# Shaping a minibinder against peptide deformylase

The target, peptide deformylase from Bacillota: MAIQKIVMYPAEVLEKKCRPVVKFDRKLAKLLDDMYDTMIEYDGVGLAAPQIGIDERIAIVDIDNELGTIELINPQILKTSGEQNGPEGCLSFPDLFGEVTRPNYVKIEAYNRKGKKYTLEAEEFLARAILHEIDHLDGILFTTKVSRYLEEDELKGVEIE

The starting minibinder, 63 residues long: QERALDSAEERALKRRFRRRFFALSAEFARFRELSEEERRRLYAEFIEFKREMKEAGIFHRFY

Predicted structure:
Amino acid sequence: MAIQKIVMYPAEVLEKKCRPVVKFDRKLAKLLDDMYDTMIEYDGVGLAAPQIGIDERIAIVDIDNELGTIELINPQILKTSGEQNGPEGCLSFPDLFGEVTRPNYVKIEAYNRKGKKYTLEAEEFLARAILHEIDHLDGILFTTKVSRYLEEDELKGVEIE
Amino acid sequence: QERALDSAEERALKRRFRRRFFALSAEFARFRELSEEERRRLYAEFIEFKREMKEAGIFHRFY
Repeated sequence: MAIQKIVMYPAEVLEKKCRPVVKFDRKLAKLLDDMYDTMIEYDGVGLAAPQIGIDERIAIVDIDNELGTIELINPQILKTSGEQNGPEGCLSFPDLFGEVTRPNYVKIEAYNRKGKKYTLEAEEFLARAILHEIDHLDGILFTTKVSRYLEEDELKGVEIE
Repeated sequence: QERALDSAEERALKRRFRRRFFALSAEFARFRELSEEERRRLYAEFIEFKREMKEAGIFHRFY
């Protein structure tokens, strides 16, 4: 089990569409374990394979709820609805947070490490985390969706306040 | 920059910051319902949260 190095923006692998996983084998299982250890080391609620330099449609999400670690292998969005505003950051952008509007609800289908297909419905923060990680697999960075950066100089308006 | 925290203390602190991030996120989800004053306070709380993480040596990137 090994902590992987986080790929920082800018990097080509972060901005391209990842390749589908075709083999559900022990190499995939090891990668998922390494991704988990890496996510935890960096206080993440999610991690996508391109963030560790791997051009495959693999992500994990764990918001410390009863579902545990969700494995998103070859995920597809089936349905979205609603709207939510909220802060997002990204392990590949040090010290950067921005407000992002996303659907409040998402239904996905994906595969787990054993190649078993499943569906999942998520709302609120879990939906946000899942959608953020799926965007990574399509080369879409949260910075393209930020409406307002959560930085001191952008939030205070007038410095004399 | 290294602080004098053992690994159990560091994990506990990280978990508290995660919970604070979740709580702030929930307030942002209600943003439309907040007054202008409440919104300013929420932004100020988020900036303070970022500062607290940085001072503790906990790096603040949850995705």

The target's site includes a pocket lined by Val45, Glu88, Gly89, Phe125, Arg128, Ala129 and His132, a nonpolar patch around Pro87, Phe97 and Leu150, and acidic loops. The binder presents two helices and a C-terminal tail. No experiments stand behind these structures or binding outcomes; all are predictions.

Each variant is made from, and compared with, the running best. Below, residues are the binder's unless marked as the target's.

## The tail and the helical faces

Would you expect p.His60Phe + p.Tyr63His to loosen this binder's hold? His60 grazes target Phe97, while Tyr63 fills the pocket.

Yes, the predicted hold loosens, so the starting design stays. Phe60 meets target Asp43, but His63 misses target Val45 and Phe125. The smaller, more polar ring may fill the pocket less well.

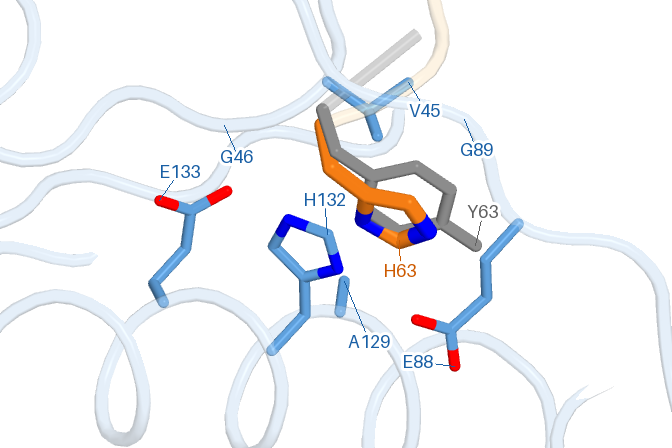
p.Tyr63His (old side chain gray, new orange) near target Val45, Glu88 and His132 (blue). Only one of the repeated predictions is pictured each time, with dashes for its possible hydrogen bonds; some don't hold up in repeat predictions, and the text doesn't count them.

How is binding affected by p.Arg18Leu + p.Ile47Arg? Arg18, in helix 1, hydrogen-bonds to the backbone of target Gly44 and Asp62; Ile47, in helix 2, rests against target Glu151, Glu152 and Leu155.

Negatively, by prediction, and the pair is dropped. Both new side chains make only glancing contact, and leucine cannot supply arginine's hydrogen bonds, which probably contributes.

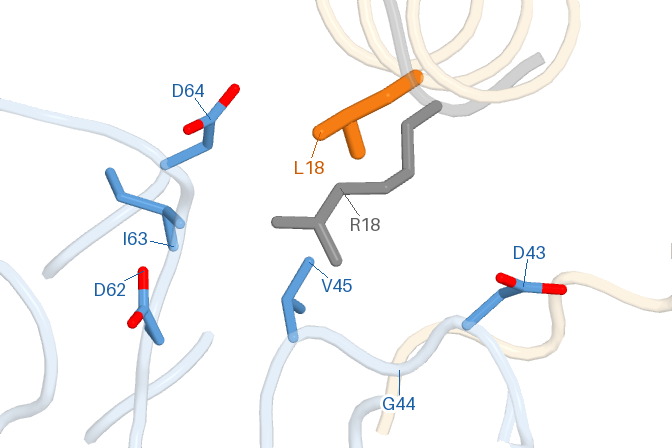
p.Arg18Leu near target Gly44, Asp62 and Asp64.

Is binding lost with p.Phe22Lys + p.Lys50Leu? Phe22 lies against target Val45, Ile63 and Phe125. Lys50 touches target Phe97, hydrogen-bonds to target Leu150's backbone and pairs with target Glu151.

Yes, predicted binding declines steeply, and the variant is discarded. No reliable pose emerges. Placing a charge among Phe22's nonpolar neighbours is a plausible cause, though neither substitution is isolated.

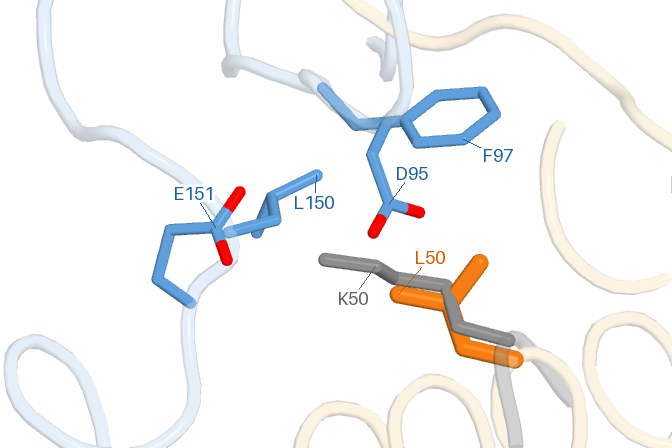
p.Lys50Leu, overlaid on the earlier pose, near target Phe97, Leu150 and Glu151.

If p.Ser25Val + p.Arg61Tyr were adopted, would it be worth keeping? Ser25 touches target Pro87 and Phe125; Arg61 lies along target Cys90, Leu91 and Pro94.

Not especially; computed binding barely changes, and neither is kept. Val25 retains serine's partners, while Tyr61 makes little contact. Arg18 loses its hydrogen bonds, perhaps offset by new links from Lys50 and Lys54 to target Asp95.

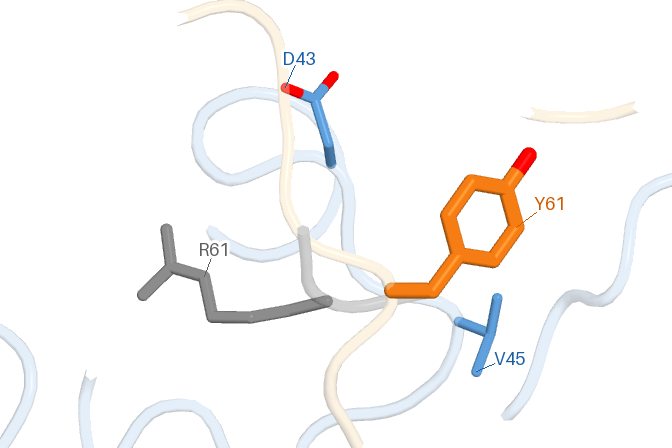
p.Arg61Tyr, with the old binder overlaid on the new pose, near target Asp43 and Val45.

## Helix 2 and its surroundings

Would you expect p.Ile47Ala + p.Lys54Arg + p.Tyr63Phe to loosen the hold? Ile47 contacts target Glu151, Glu152 and Leu155, Lys54 has no regular partner, and Tyr63 occupies the pocket.

No, the modelled hold tightens, and this becomes the running best. Ala47 still reaches target Glu152 and Leu155, Arg54 forms a salt bridge with target Glu152, and Phe63 keeps tyrosine's contacts. The new charge pair may help, as may a less polar ring in the pocket.

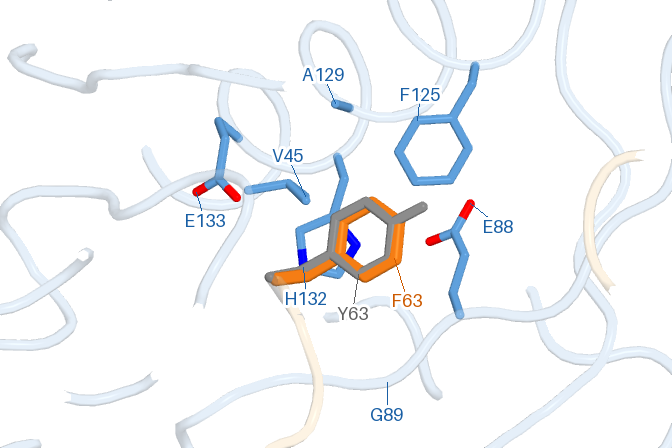
p.Tyr63Phe near target Val45, Phe125 and His132.

How is binding affected by p.Phe46Asn + p.Arg51Glu? Phe46 covers target Pro87, Phe97 and Leu150; Arg51 hydrogen-bonds to target Glu152's backbone.

Very negatively, in the prediction, so both are rejected. The binder cannot be placed with confidence. Asparagine probably covers the nonpolar patch poorly, and glutamate may be repelled by the acidic loop.

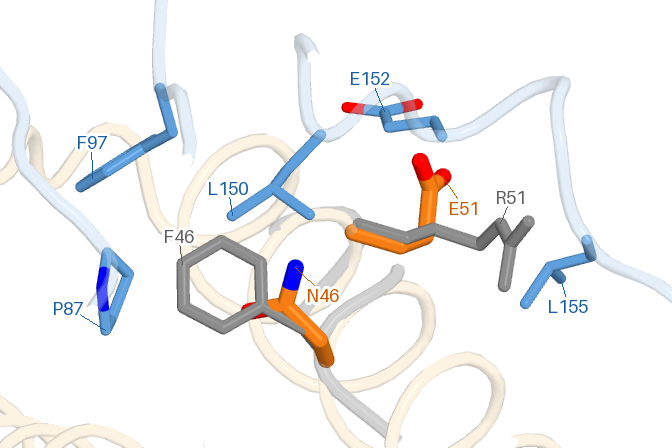
p.Phe46Asn + p.Arg51Glu, overlaid on the earlier pose, near target Pro87, Phe97 and Glu152.

Is binding lost with p.Lys50Leu + p.Ile58Leu? Lys50 now pairs with target Asp95 and contacts target Phe97, Leu150 and Glu152; Ile58 has no lasting contact.

No, predicted binding is gained, and both carry forward. Leu50 nestles against target Phe97, Glu151 and Glu152, Arg54 picks up target Asp95, and Leu58 stays unengaged. Leucine may suit the aromatic neighbour while arginine takes over the salt bridge. This also points toward p.Phe22Lys as the earlier problem.

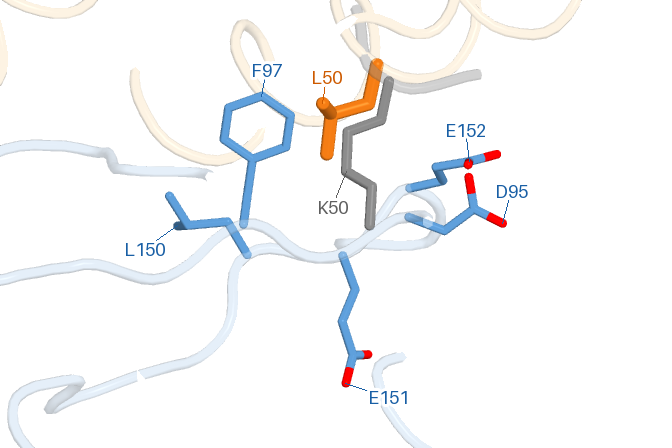
p.Lys50Leu near target Asp95, Phe97 and Glu152.

## Along the helices and the start of the tail

Would p.Phe31Ile + p.His60Met be worth keeping for binding? Phe31 only skims target Asn85 and Glu99, and His60 now touches target Asp43.

Yes, computed binding improves, giving a new running best. Ile31 settles against target Asn85, Met60 stays on target Asp43, and Lys14 regains its salt bridge to that aspartate. A closer fit at either position could be responsible.

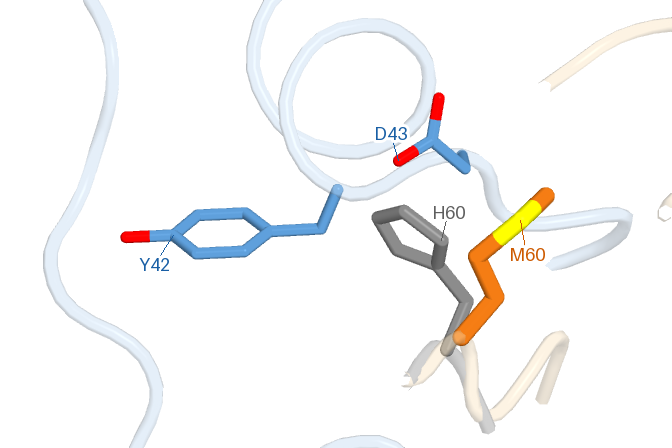
p.His60Met near target Tyr42 and Asp43.

Would you expect p.Glu48Gln + p.Glu52Asp to loosen the hold? Neither of these helix 2 glutamates consistently touches the target.

No, the predicted hold is essentially unchanged, and the running best stands. The replacements also lack stable contacts, which likely explains the result.

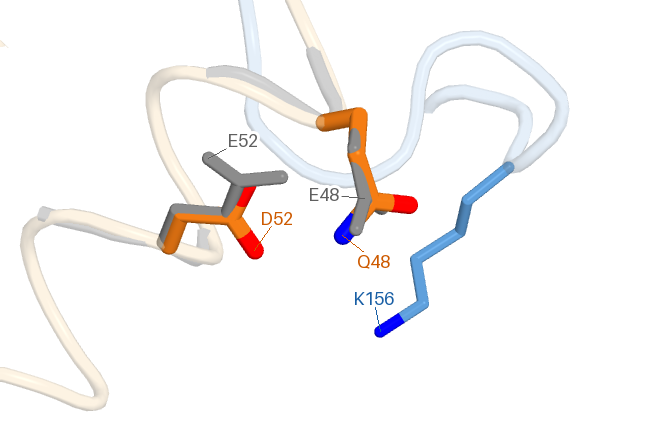
p.Glu48Gln + p.Glu52Asp with target Lys156.

How is binding affected by p.Phe22Met + p.Phe59Asn? Phe22 contacts target Val45, Ile63, Asp64 and Phe125; Phe59 leans on target Asp95 and Phe97.

It isn't, really, as modelled, so neither is adopted. Met22 retains target Ile63 and Phe125. Asn59 hydrogen-bonds to the target backbone at Pro94, and Arg61 does so at target Pro94 and Leu96, possibly compensating for lost packing.

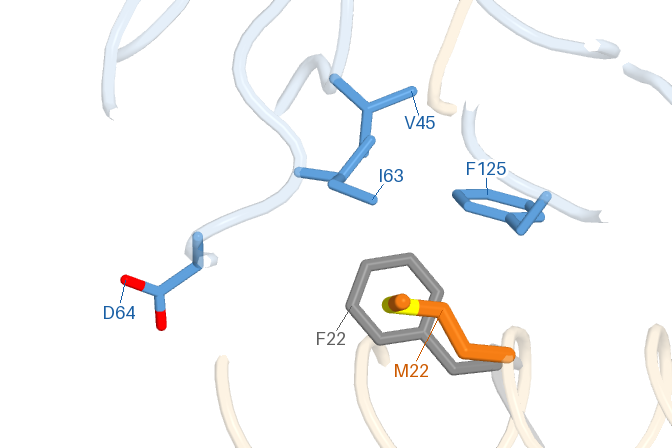
p.Phe22Met near target Val45, Ile63 and Phe125.

Is binding lost with p.Arg32Lys + p.Glu33Asp + p.Glu37Gly? Arg32 forms a salt bridge with target Glu83, while Glu33 and Glu37 have no regular partners.

No, predicted binding is preserved, though the variant is not taken up. Lys32 keeps the bridge and the other two remain unengaged, suggesting that either positive side chain serves at position 32.

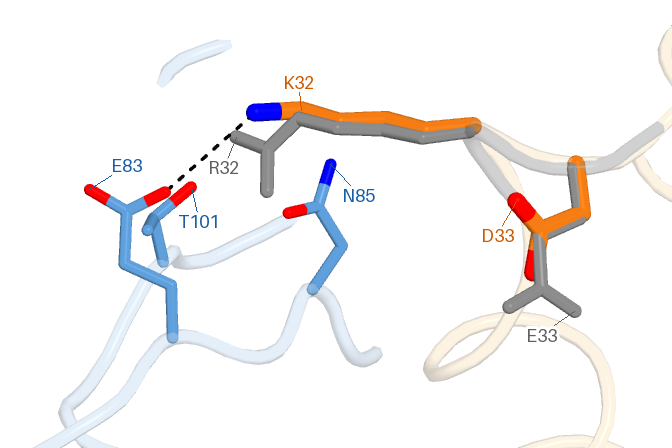
p.Arg32Lys + p.Glu33Asp near target Glu83, Asn85 and Thr101.

## The pocket, the patch and the outer surface

If p.Glu37Arg + p.Phe62Val + p.Phe63Arg were adopted, would it be worth keeping? Glu37 is outside the interface. Phe62 touches target Phe97 and shares a backbone hydrogen bond with target Val45; Phe63 fills the pocket.

No, computed binding declines sharply, with no dependable pose to inspect. Removing both rings probably unseats the tail, and arginine's charge may suit the pocket's nonpolar walls badly.

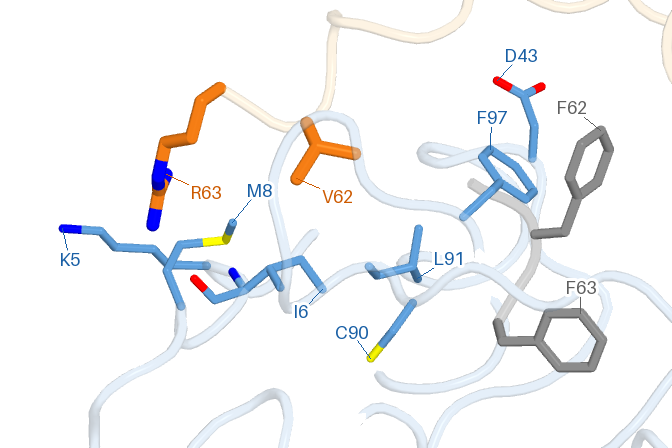
p.Phe62Val + p.Phe63Arg, overlaid on the earlier pose, near target Asp43, Leu91 and Phe97.

Would you expect p.Glu10Leu + p.Glu37Gly to loosen the hold? Neither glutamate has a persistent target contact.

No, the modelled hold stays about level, and the running best is retained. Leu10 and Gly37 also sit outside the interface, where side-chain chemistry seems to matter little.

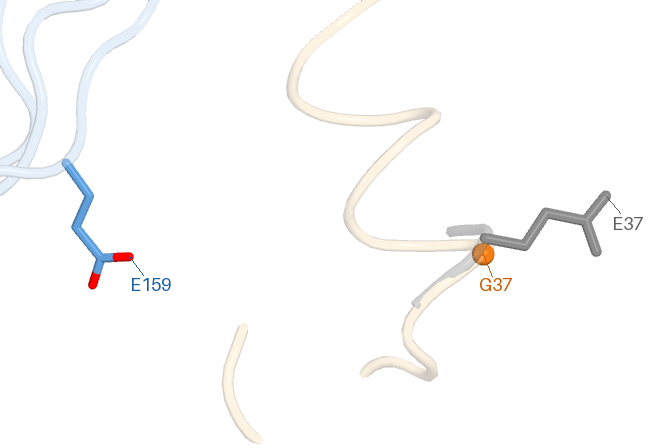
p.Glu37Gly with target Glu159.

How is binding affected by p.Leu50Asn + p.Phe63Lys? Leu50 rests on target Phe97, Glu151 and Glu152, and Phe63 sits in the pocket.

Negatively, by a large predicted margin, and the pair is set aside. No trustworthy pose results. Both positions trade a hydrophobic side chain for one that prefers water, so either could account for the loss.

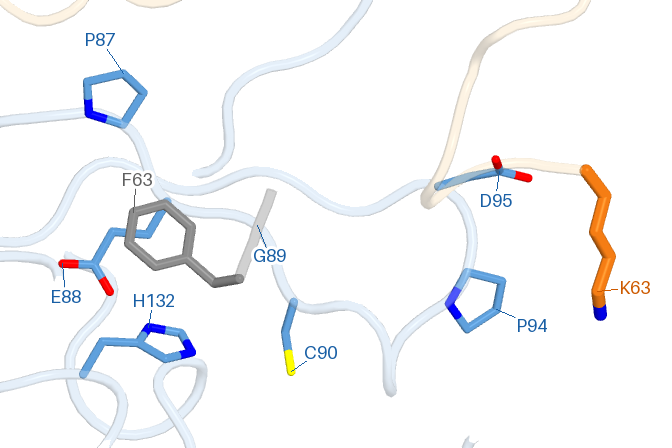
p.Phe63Lys, overlaid on the earlier pose, near target Glu88, Gly89 and His132.

Is binding lost with p.Phe22Ile + p.Leu50Tyr + p.Arg54Lys? Phe22 touches target Val45, Ile63, Asp64 and Phe125; Leu50 meets target Phe97, Glu151 and Glu152; Arg54 bridges target Asp95 and Glu152.

Yes, predicted binding falls a long way, and none is kept. Ile22 and Tyr50 largely retain the old contacts, but Lys54 merely brushes target Glu152. Lys14 and Arg18 also lose their bridges to target Asp43 and Asp64, although Arg18 gains one to target Asp62. Weaker charge pairing may contribute.

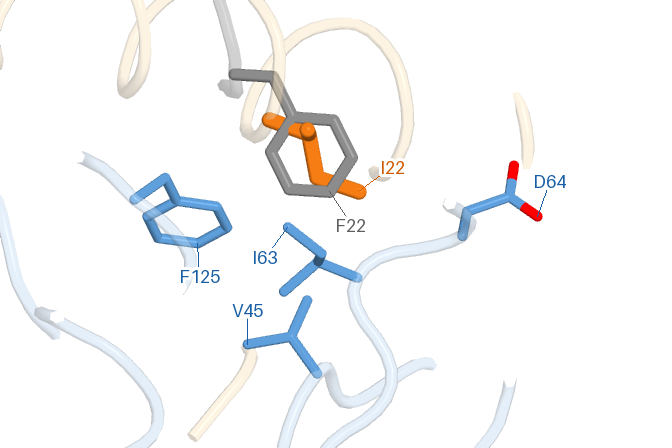
p.Phe22Ile near target Val45, Ile63, Asp64 and Phe125.

Would p.Arg32Lys + p.Phe59Asn be worth keeping? Arg32 pairs with target Glu83, and Phe59 lies against target Asp95 and Phe97.

Not especially; expected binding hardly moves, so the running best stays. Lys32 preserves its salt bridge. New hydrogen bonds from Asn59 and Arg61 to the target backbone around Pro94 again appear to balance the missing ring.

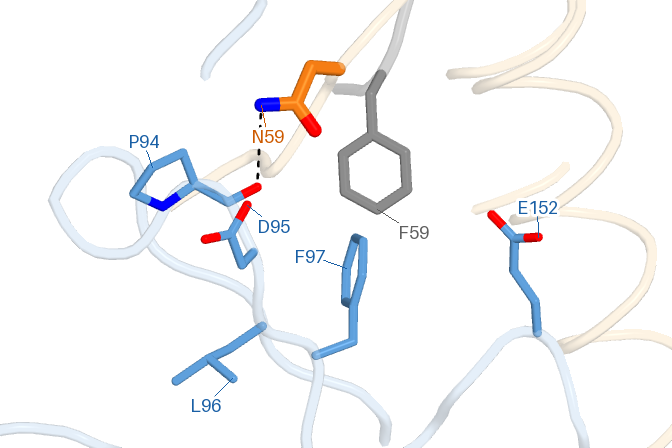
p.Phe59Asn near target Pro94, Asp95 and Phe97.

Would you expect p.Tyr43Ala + p.Ala47His + p.Phe59Tyr to loosen the hold? Tyr43 hydrogen-bonds to target Glu99 and lies against target Arg148 and Leu150. Ala47 touches target Glu152 and Glu154, and Phe59 meets target Asp95 and Phe97.

Yes, the predicted hold loosens greatly, and the variant is dropped. His47 contacts target Glu152 and Leu155, but Ala43 scarcely reaches the target and Tyr59 disengages. Losing Tyr43's ring and hydroxyl is a likely cause, though the other substitutions may share the blame.

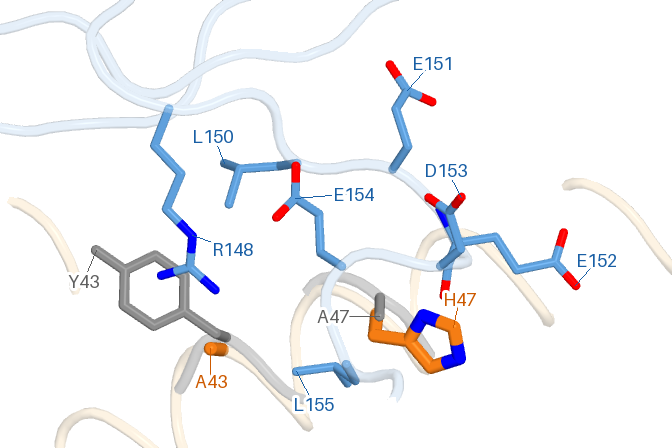
p.Tyr43Ala + p.Ala47His near target Arg148, Leu150, Glu152 and Leu155.

## The whole interface

The overall best carries p.Phe31Ile + p.Ile47Ala + p.Lys50Leu + p.Lys54Arg + p.Ile58Leu + p.His60Met + p.Tyr63Phe. It is predicted to bind far better than the starting design, with a confidently modelled interface.

Its sequence: QERALDSAEERALKRRFRRRFFALSAEFARIRELSEEERRRLYAEFAEFLREMREAGLFMRFF

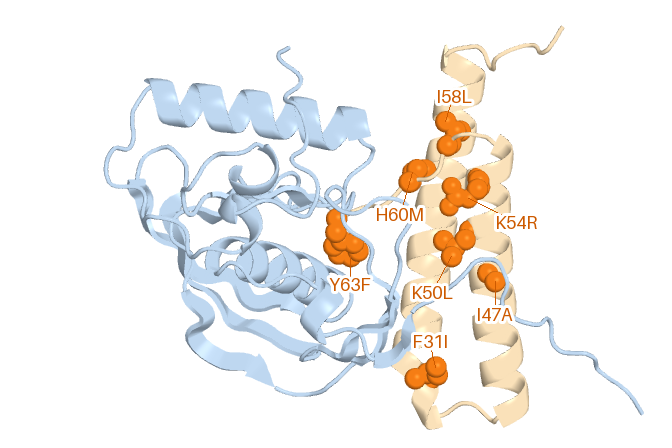
The final complex, with the target pale blue, the binder pale orange and side chains that differ from the start as orange spheres.

Because substitutions come in groups, lessons about single positions are inferences. The predictions favor a nonpolar aromatic ring at position 63 for the pocket, and hydrophobic cover from Phe21, Phe28, Phe46 and Leu50 over the patch around target Pro87 and Phe97. Beside that patch, Tyr43 supplies both packing and a hydrogen bond. Position 22 suits phenylalanine and appears to tolerate methionine.

Around the acidic rim, the predictions favor positive side chains: Lys14, Arg18, Arg51, Arg54, and arginine or lysine at 32. Positions 10, 33, 37, 48 and 52 seem to offer little gain. They argue against charges at 22 or 63, small polar residues at 46 or 50, trimming the rings at 43 or 62, and giving up the arginines that face the target's acidic loops.